# Side-chain swaps in a minibinder against molybdopterin synthase

The target is the molybdopterin synthase catalytic subunit from Bacteroidota, possibly a single domain of it.

Target sequence: MSENILIEGPVSQAVILNGLDGFNQYPDAGGISIFIGKVRNDVVSGKYVQAIEYSAYEALVIKEAEKIFSSVKEEFPEVKLIKVFHSVGIVNAGEISMAAIVAAIHRDQAMQACKKIVELVKVKLPIWKKEIYTDLTYMWKQDNLA

Starting 70-residue binder: MKIKEYTGKELEADGQIFFIAEAVIENGKLRVALAFFSEKRDRWLDYNLEFPEDATKEEVIERLKEIVNQ

A model of the two together, with the target as the first chain:
């Protein structure tokens, strides 16, 4: 199955629920952990974030995601299934922009691996965000770890 | 090719590739939004930089090299 990692527009609840369909192929996986990221309506310089526009280098996203999944499965050998969905294009405040689903034999590795997946996706994937404010001005989000 | 012509394009300097999300003249300043993968930090880094309107490509590249080496 080609990775449906990149989703145009908000990540729908249906996409997330369909992501669970693969879980029944792993009867030995008793734990599943889900992370859902929503766009917040943060206040920046007196105005609210109205939307985020996500841009991605698709071919590199797919390649780097495969490396992330492999490294997480190596670190957490109980992990049986990893799915990640991330928006591209416009996502309004309050809408879902990202989801990660991790199934493992037991809940501990499912939860730990899910956290690790979210952390790695945020730093390793070439996905950029333009914050669009209520007055229709914008700023490219800086994400320094300094 | 001038920096403002790099919007949506890649710029290479000393083997490092920079993705220029946007390079525009705004309020008398050259504003550059960019991203690159830092091998040193093992992650993508995003920067918003500001230069004088008449900054040359070479001046922008020099600043980018400084950022990579931080």
């Amino acid at each position: 199955m080609s990775e449906n990692i990149l989703i145009e527009g908000p990540v729908s609840q249906a996409v997330i629920l369909n992501g669970l369909d693969g879980f029944n192929q792993y009867p030995d996986a008793g734990g599943i952990s889900i992370f859902i990221g929503k766009v917040r309506n943060d206040v920046v310089s007196g105005k609210y974030v109205q939307a985020i526009e996500y841009s991605a280098y698709e071919a590199l996203v797919i390649k780097e995601a495969e490396k992330i999944f492999s490294s997480v499965k190596e670190e957490f050998p109980e992990v049986k299934l990893i799915k990640v969905f991330h928006s591209v294009g416009i996502v309004n405040a309050g809408e879902i922009s990202m989801a990660a689903i991790v199934a493992a034999i037991h809940r501990d590795q499912a939860m730990q691996a899910c956290k690790k997946i979210v952390e790695l996706v945020k730093v390793k994937l070439p996905i950029w965000k333009k914050e669009i404010y209520t007055d229709l001005t914008y700023m490219w989000k800086q994400d320094n770890l300094a | 090719m001038k920096i403002k012509e790099y919007t949506g394009k890649e710029l290479e300097a000393d083997g490092q590739i920079f993705f220029i999300a946007e390079a525009v003249i705004e309020n008398g300043k050259l504003r550059v939004a960019l991203a690159f993968f830092s091998e040193k930090r093992d992650r993508w880094l995003d920067y918003n930089l500001e230069f004088p309107e008449d900054a040359t490509k070479e001046e922008v590249i020099e600043r980018l090299k400084e950022i990579v080496n931080q």

All structures and binding effects described here were predicted by computer, not measured at the bench.

## F37->Y and L45->V

The first variant, with F37->Y and L45->V, scored below its parent, the starting design. Binder F37, on strand 3, had packed against target K124; tyrosine kept that packing and added a hydrogen bond. On strand 4, valine only grazed target D143, as leucine had. Elsewhere, binder N48 lost its backbone hydrogen bond to target Q142, which may have outweighed the gain.

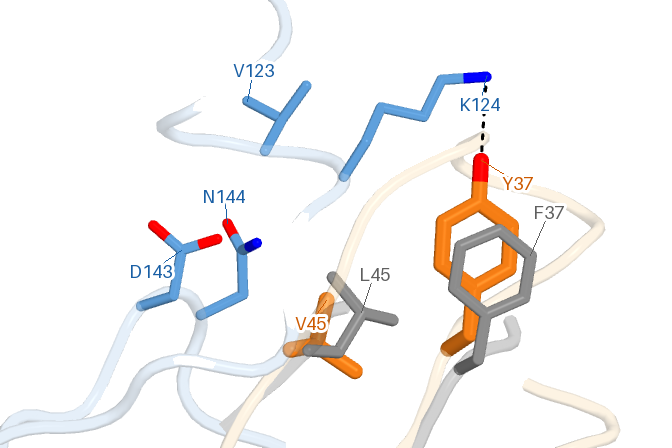
F37->Y and L45->V near target K124 and D143, with old side chains in gray, new ones in orange and target residues in blue. Throughout, dashed lines are the polar contacts of just the one model drawn; the text follows the consensus of the predictions, so the two can differ.

## N27->D, Y47->I and N48->Q

Together, N27->D, Y47->I and N48->Q were predicted to be deleterious. The variant could not be placed reliably on the target, so its contacts were unknown. In the parent, loop residue N27 had no lasting target contact, Y47 lay against target N144, and N48 hydrogen-bonded to target W140 and Q142. Glutamine's extra length may have misplaced the amide, though the swaps could not be separated.

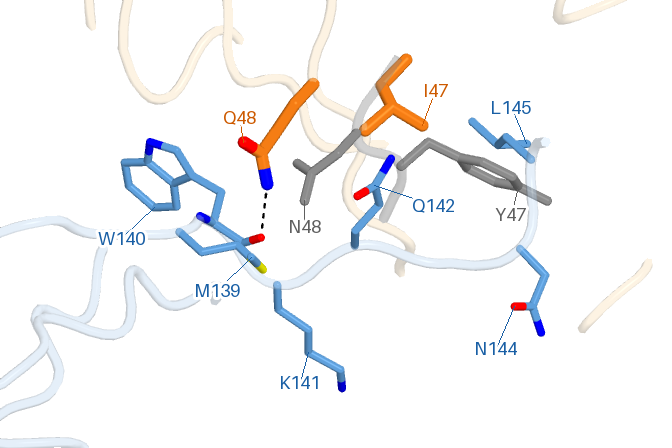
N48->Q and Y47->I beside target W140, Q142 and N144.

## E10->F, D42->F and D46->P

With E10->F, D42->F and D46->P, the modelled interaction got much weaker, and no dependable pose emerged. Binder E10 had only brushed target Y57, but D42 had formed a salt bridge with target K124, and D46 a hydrogen bond with target W128. Phenylalanine cannot supply that charge, and proline, lacking a backbone NH, tends to disrupt strands. Either could have contributed.

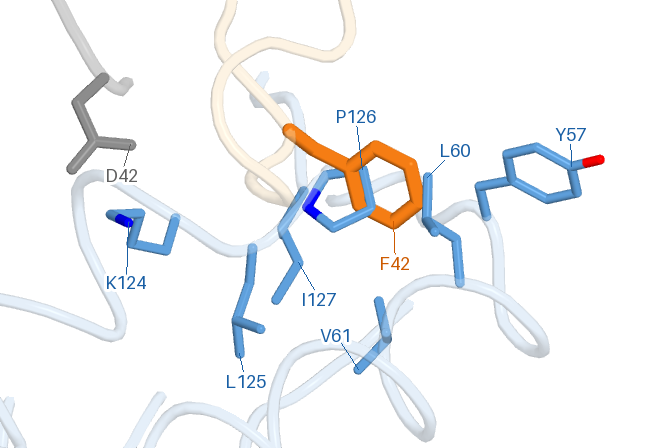
D42->F near target K124, with the variant laid onto the parent's pose.

## E10->K, L45->I and N48->T

The combination of E10->K, L45->I and N48->T scored far below the parent, leaving the binding mode unresolved. Binder E10 and L45 had been marginal contacts, whereas N48 had bonded to the backbone of target W140. Threonine may have been too short to do so, but the charge reversal at position 10 was also a suspect.

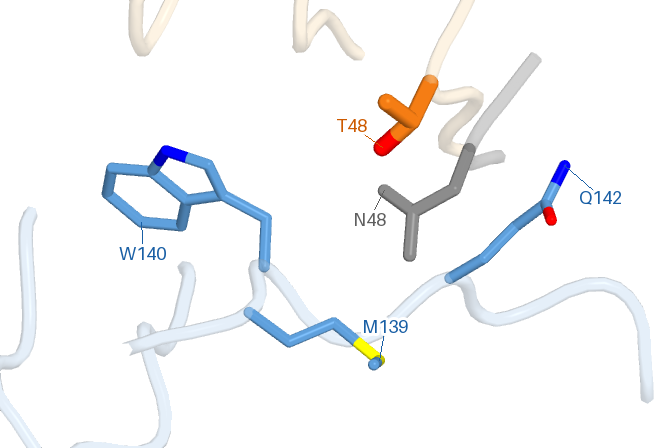
N48->T beside target M139, W140 and Q142.

## E22->R, A35->L and R43->K

Swapping E22->R, A35->L and R43->K was predicted to be strongly deleterious, and the complex was too uncertain to interpret. In the parent, E22 on strand 2 had hydrogen-bonded to target Y138 and W140, A35 had sat against target W128, and R43 had made a salt bridge with target D143. Arginine's side chain cannot accept hydrogen bonds as glutamate's does, and leucine might have crowded W128.

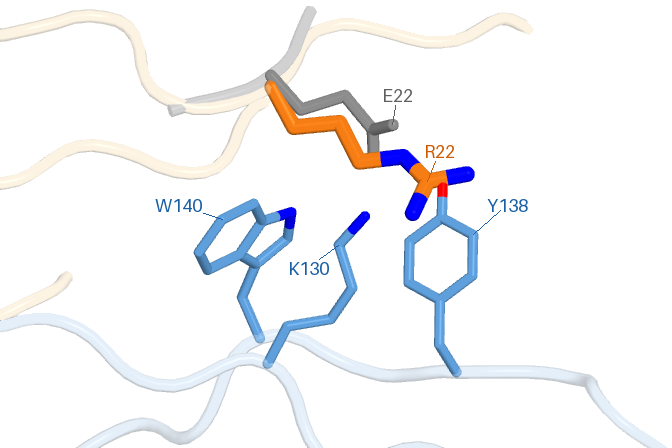
E22->R near target Y138 and W140, with the variant superposed on the parent's pose.

## F19->M

The single swap F19->M weakened the modelled interaction. Binder F19, on strand 2, had packed against target Y57 and W128, while the methionine variant had no trustworthy placement. Both side chains are hydrophobic, so the result suggested that this aromatic patch preferred a flat, rigid ring to a flexible chain.

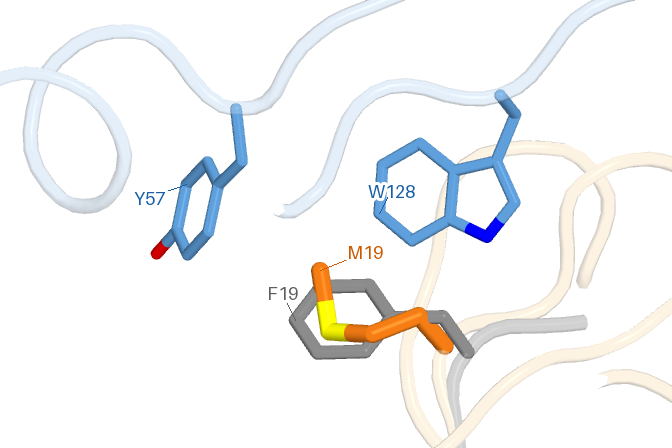
F19->M next to target Y57 and W128.

## A21->W, A33->W and F37->E

A variant carrying A21->W, A33->W and F37->E scored far below the parent and did not dock convincingly. Both binder alanines had rested against target W140, so a pair of tryptophans may have overfilled that space. Glutamate also removed the ring that had lain against target K124, although its charge could in principle pair with the lysine.

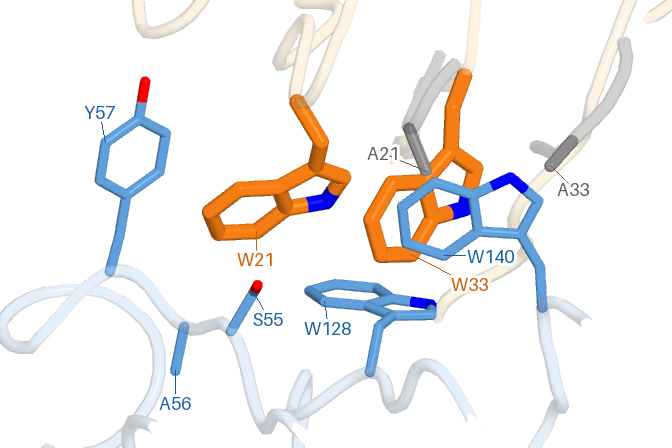
A21->W and A33->W near target W128 and W140.

## E10->Y

On its own, E10->Y was predicted to be strongly deleterious, leaving the pose in doubt. Binder E10, on strand 1, had made only a glancing contact with target Y57, which did not explain so large an effect. Every variant that replaced this glutamate fared badly, so its charge may have mattered.

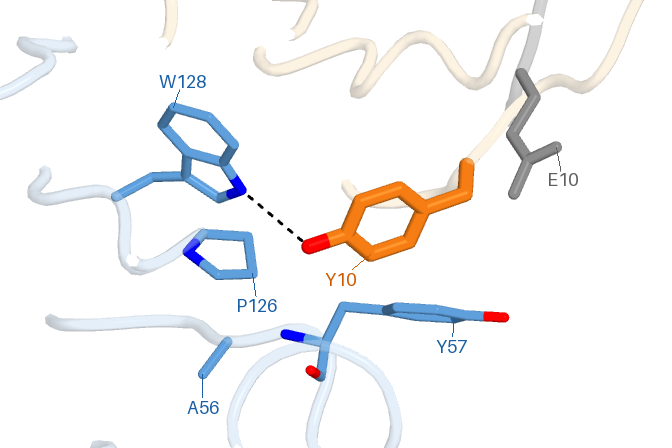
E10->Y near target Y57, P126 and W128.

## L45->Y and Y47->H

The modelled interaction became much weaker with L45->Y and Y47->H, and no credible complex was obtained. These strand 4 positions had faced the target's terminal loop, with L45 skimming D143 and Y47 leaning on N144. A bulkier ring at 45 or a smaller, more polar one at 47 may have unsettled the fit.

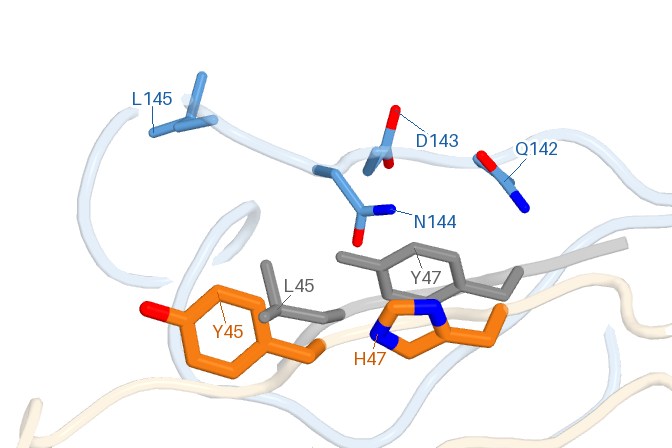
Y47->H and L45->Y alongside target Q142 to L145.

## F37->Y

Taken alone, F37->Y scored below the parent. This time the pose was uncertain, so the hydrogen bond to target K124 seen in the first variant could not be confirmed. The added hydroxyl was unfavorable even without L45->V, suggesting that a plain nonpolar ring better suited the lysine's hydrocarbon stem.

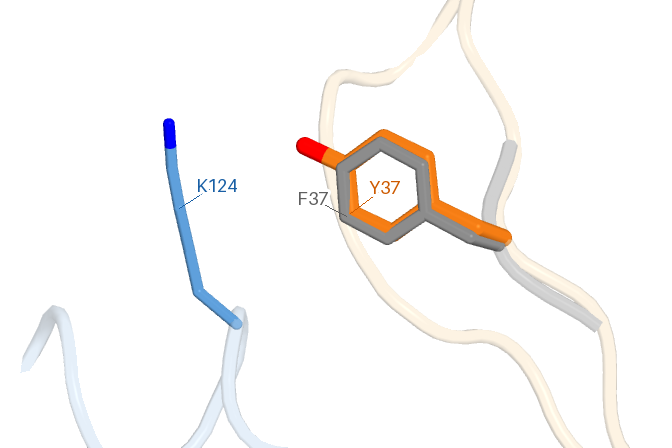
F37->Y beside target K124.

## A33->T, R41->A and R43->K

The set A33->T, R41->A and R43->K was predicted to be strongly deleterious and yielded no reliable arrangement. Binder A33 had packed on target W140, loop residue R41 had lightly touched target L145 and A146, and R43 had engaged target V123 and D143. Threonine adds polar bulk, and lysine offers fewer hydrogen-bond donors than arginine, but no swap was isolated.

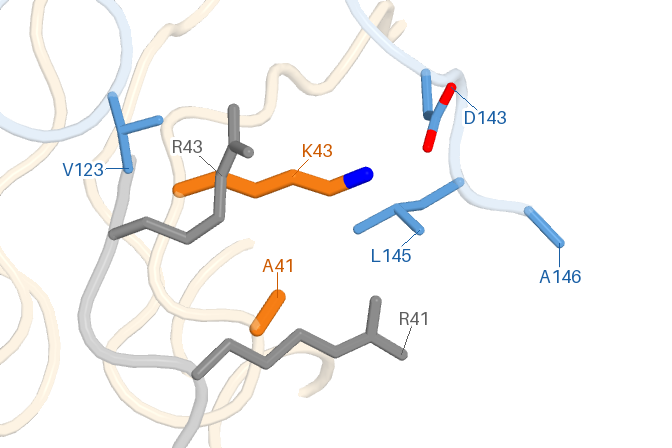
R43->K and R41->A near target V123, D143, L145 and A146.

## K2->E and D46->H

With K2->E and D46->H, the variant scored far above the starting design and became the new parent. Binder position 2, in a loop, had no persistent target contact before or after. Binder D46 had hydrogen-bonded to target W128, but it also held a negative charge close to target D143.

Histidine packed against W128 and hydrogen-bonded to D143, including a bond between the two backbones, while binder L45 now packed on D143. Replacing repulsion with hydrogen bonding was the likeliest explanation, although K2->E could have contributed.

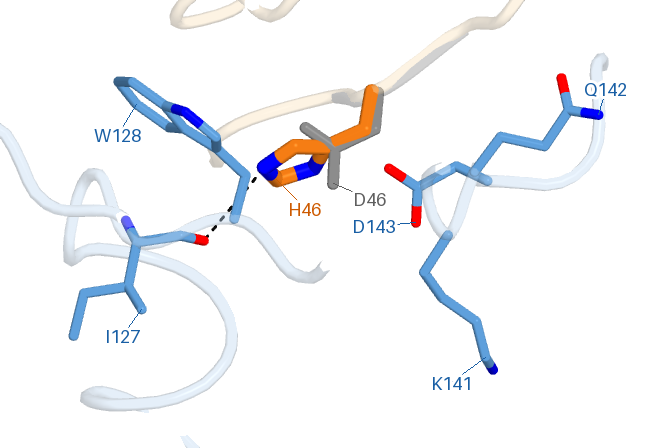
D46->H among target W128, K141, Q142 and D143.

## E22->Q

The conservative swap E22->Q scored below the new parent. Glutamine kept the hydrogen bonds to target Y138 and W140 and added packing on W140, so the contacts did not account for the decline. A charged carboxylate may simply have been the better hydrogen-bond acceptor, which would also fit the earlier variant containing E22->R.

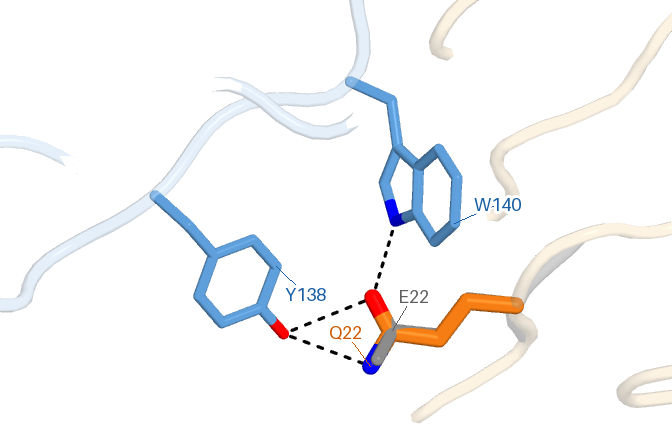
E22->Q against target Y138 and W140.

## A21->F, R41->E and R43->Y

Combining A21->F, R41->E and R43->Y made the modelled interaction much weaker. Binder F21 reached target W128 as well as W140, but E41 lost arginine's light contact with target A146. Binder Y43 stayed against target V123 and reached L145, giving up the salt bridge to D143.

Nearby, binder H46 gained packing on target Q142 but lost its backbone pairing with D143, and binder W44 and L45 slipped off target L125 and D143, respectively. Strand 4 appeared to have loosened. Removing both arginines and adding an acid near D143 may also have been costly.

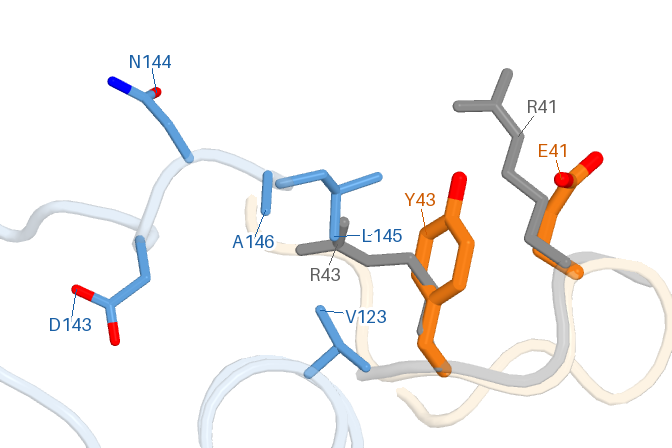
R43->Y and R41->E near target V123, D143 and L145.

## E5->D, N27->G and H46->Q

The swaps E5->D, N27->G and H46->Q were predicted to be beneficial, and all three were carried forward. Binder loop positions 5 and 27 stayed clear of the target. Like histidine, Q46 packed on target W128 and bonded to D143 through its backbone. It lost the side-chain bond to D143, but also packed on target K141 and hydrogen-bonded to the backbone of K129.

Binder F36 gained packing on target L145, and R41 bonded to the backbone of L145 and A146. Binder R43 lost its salt bridge, and N48 its packing on target Q142. Glutamine's flexible, neutral amide plausibly suited this site, though the loop swaps may have helped.

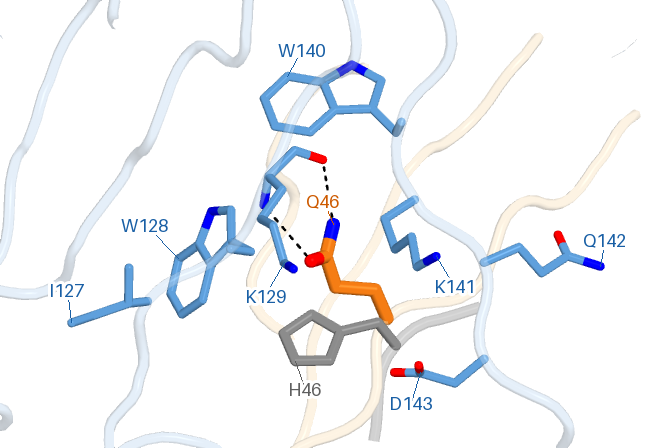
H46->Q among target W128, K129, K141 and D143.

## W44->T

The lone swap W44->T was predicted to be strongly deleterious, leaving no well-defined pose. Binder W44, on strand 4, had nestled against target L60, K124, L125, P126 and W128, with hydrogen bonds to the backbone of V123 and K124. Threonine suits strands but is far too small to cover that surface, so the variant probably lost a central anchor.

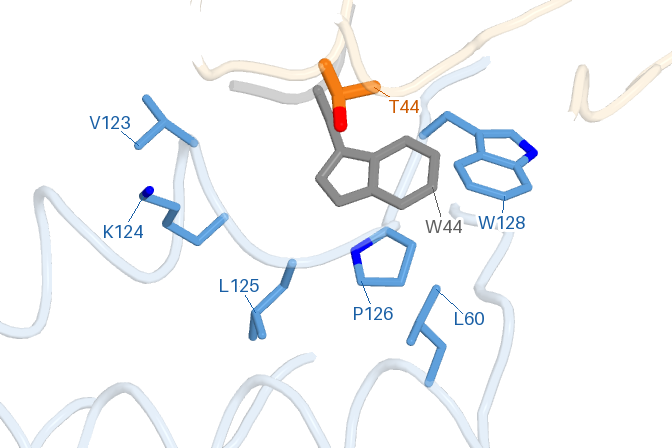
W44->T near target L60, K124, P126 and W128, with the variant laid onto the parent's pose.

## A21->L

A21->L strengthened the modelled interaction and was kept in the parent. On strand 2, alanine had touched only target W140, whereas leucine packed against both W128 and W140. I67, in the binder's helix, also gained packing on target L145. Leucine probably filled spare room between the tryptophans. Phenylalanine had reached both too, but it and tryptophan came with other swaps, so their poor results set no firm size limit.

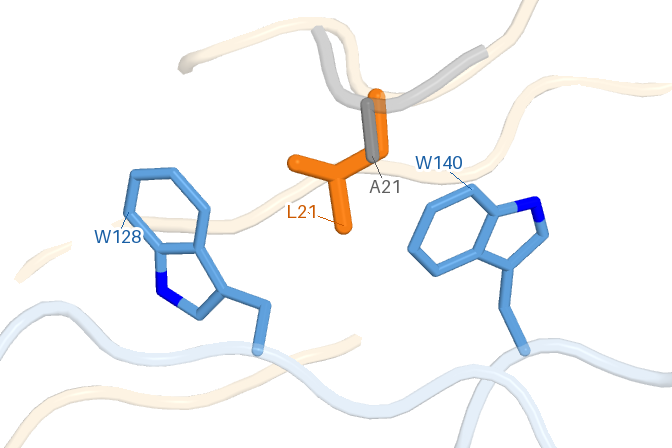
A21->L beside target W128 and W140.

## L11->V

L11->V was predicted to be neutral and was not adopted. Neither side chain at this strand 1 position made sustained contact with the target, which fit the outcome. Binder R41 lost its packing on target L145 without evident cost.

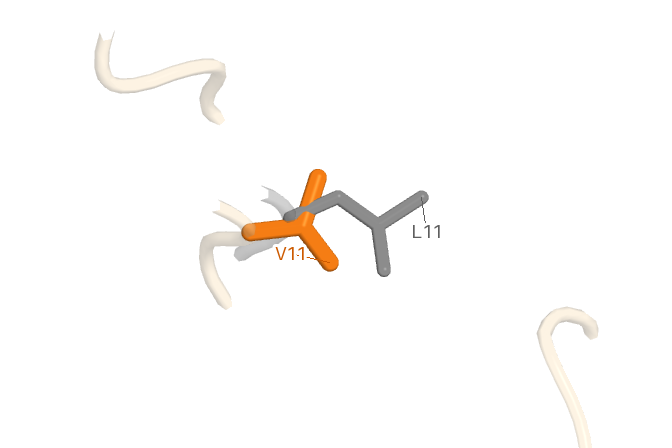
L11->V, with no target residue close enough to be drawn.

## The resulting design

The best design carried K2->E, E5->D, A21->L, N27->G and D46->Q, the last by way of histidine. It scored far above the start, with a confidently predicted interface.

Final binder: MEIKDYTGKELEADGQIFFILEAVIEGGKLRVALAFFSEKRDRWLQYNLEFPEDATKEEVIERLKEIVNQ

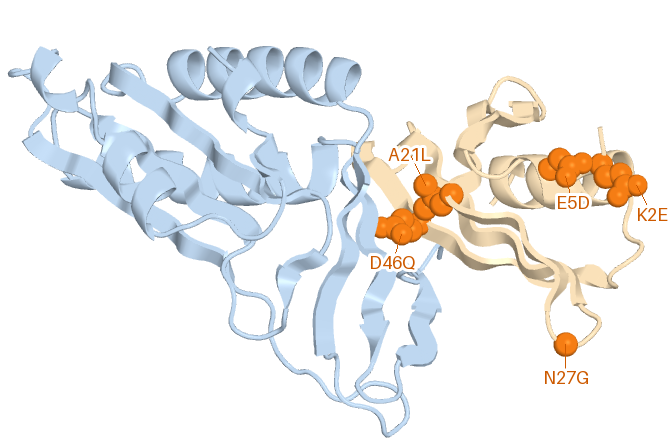
The whole final complex, with the target in pale blue, the binder in pale orange and side chains that differ from the start as orange spheres.

## What this target wants from a binder

The predictions favored hydrophobic cover for the target's aromatic residues. Binder W44 supplied a large ring against target L60, P126 and W128, F19 met Y57 and W128, and L21 spanned W128 and W140. The binder kept alanine at 33 and 35, although larger residues there were tried only in combinations. Against target K124, phenylalanine was preferred to tyrosine at binder position 37, with D42 providing a salt bridge.

Polar contacts completed the modelled interface. Binder position 46 did best with a neutral hydrogen-bonding side chain, glutamine, and its backbone paired with target D143. Binder E22 served target Y138 and W140 better as an acid than as an amide, and N48 bonded to W140 and Q142. Binder F36, R41, L45, Y47 and I67 gathered around target L145.

The predictions argued against shrinking binder W44, removing the ring of F19, neutralizing E22 or putting tyrosine in place of E10. Less directly, they also disfavored an acid close to target D143.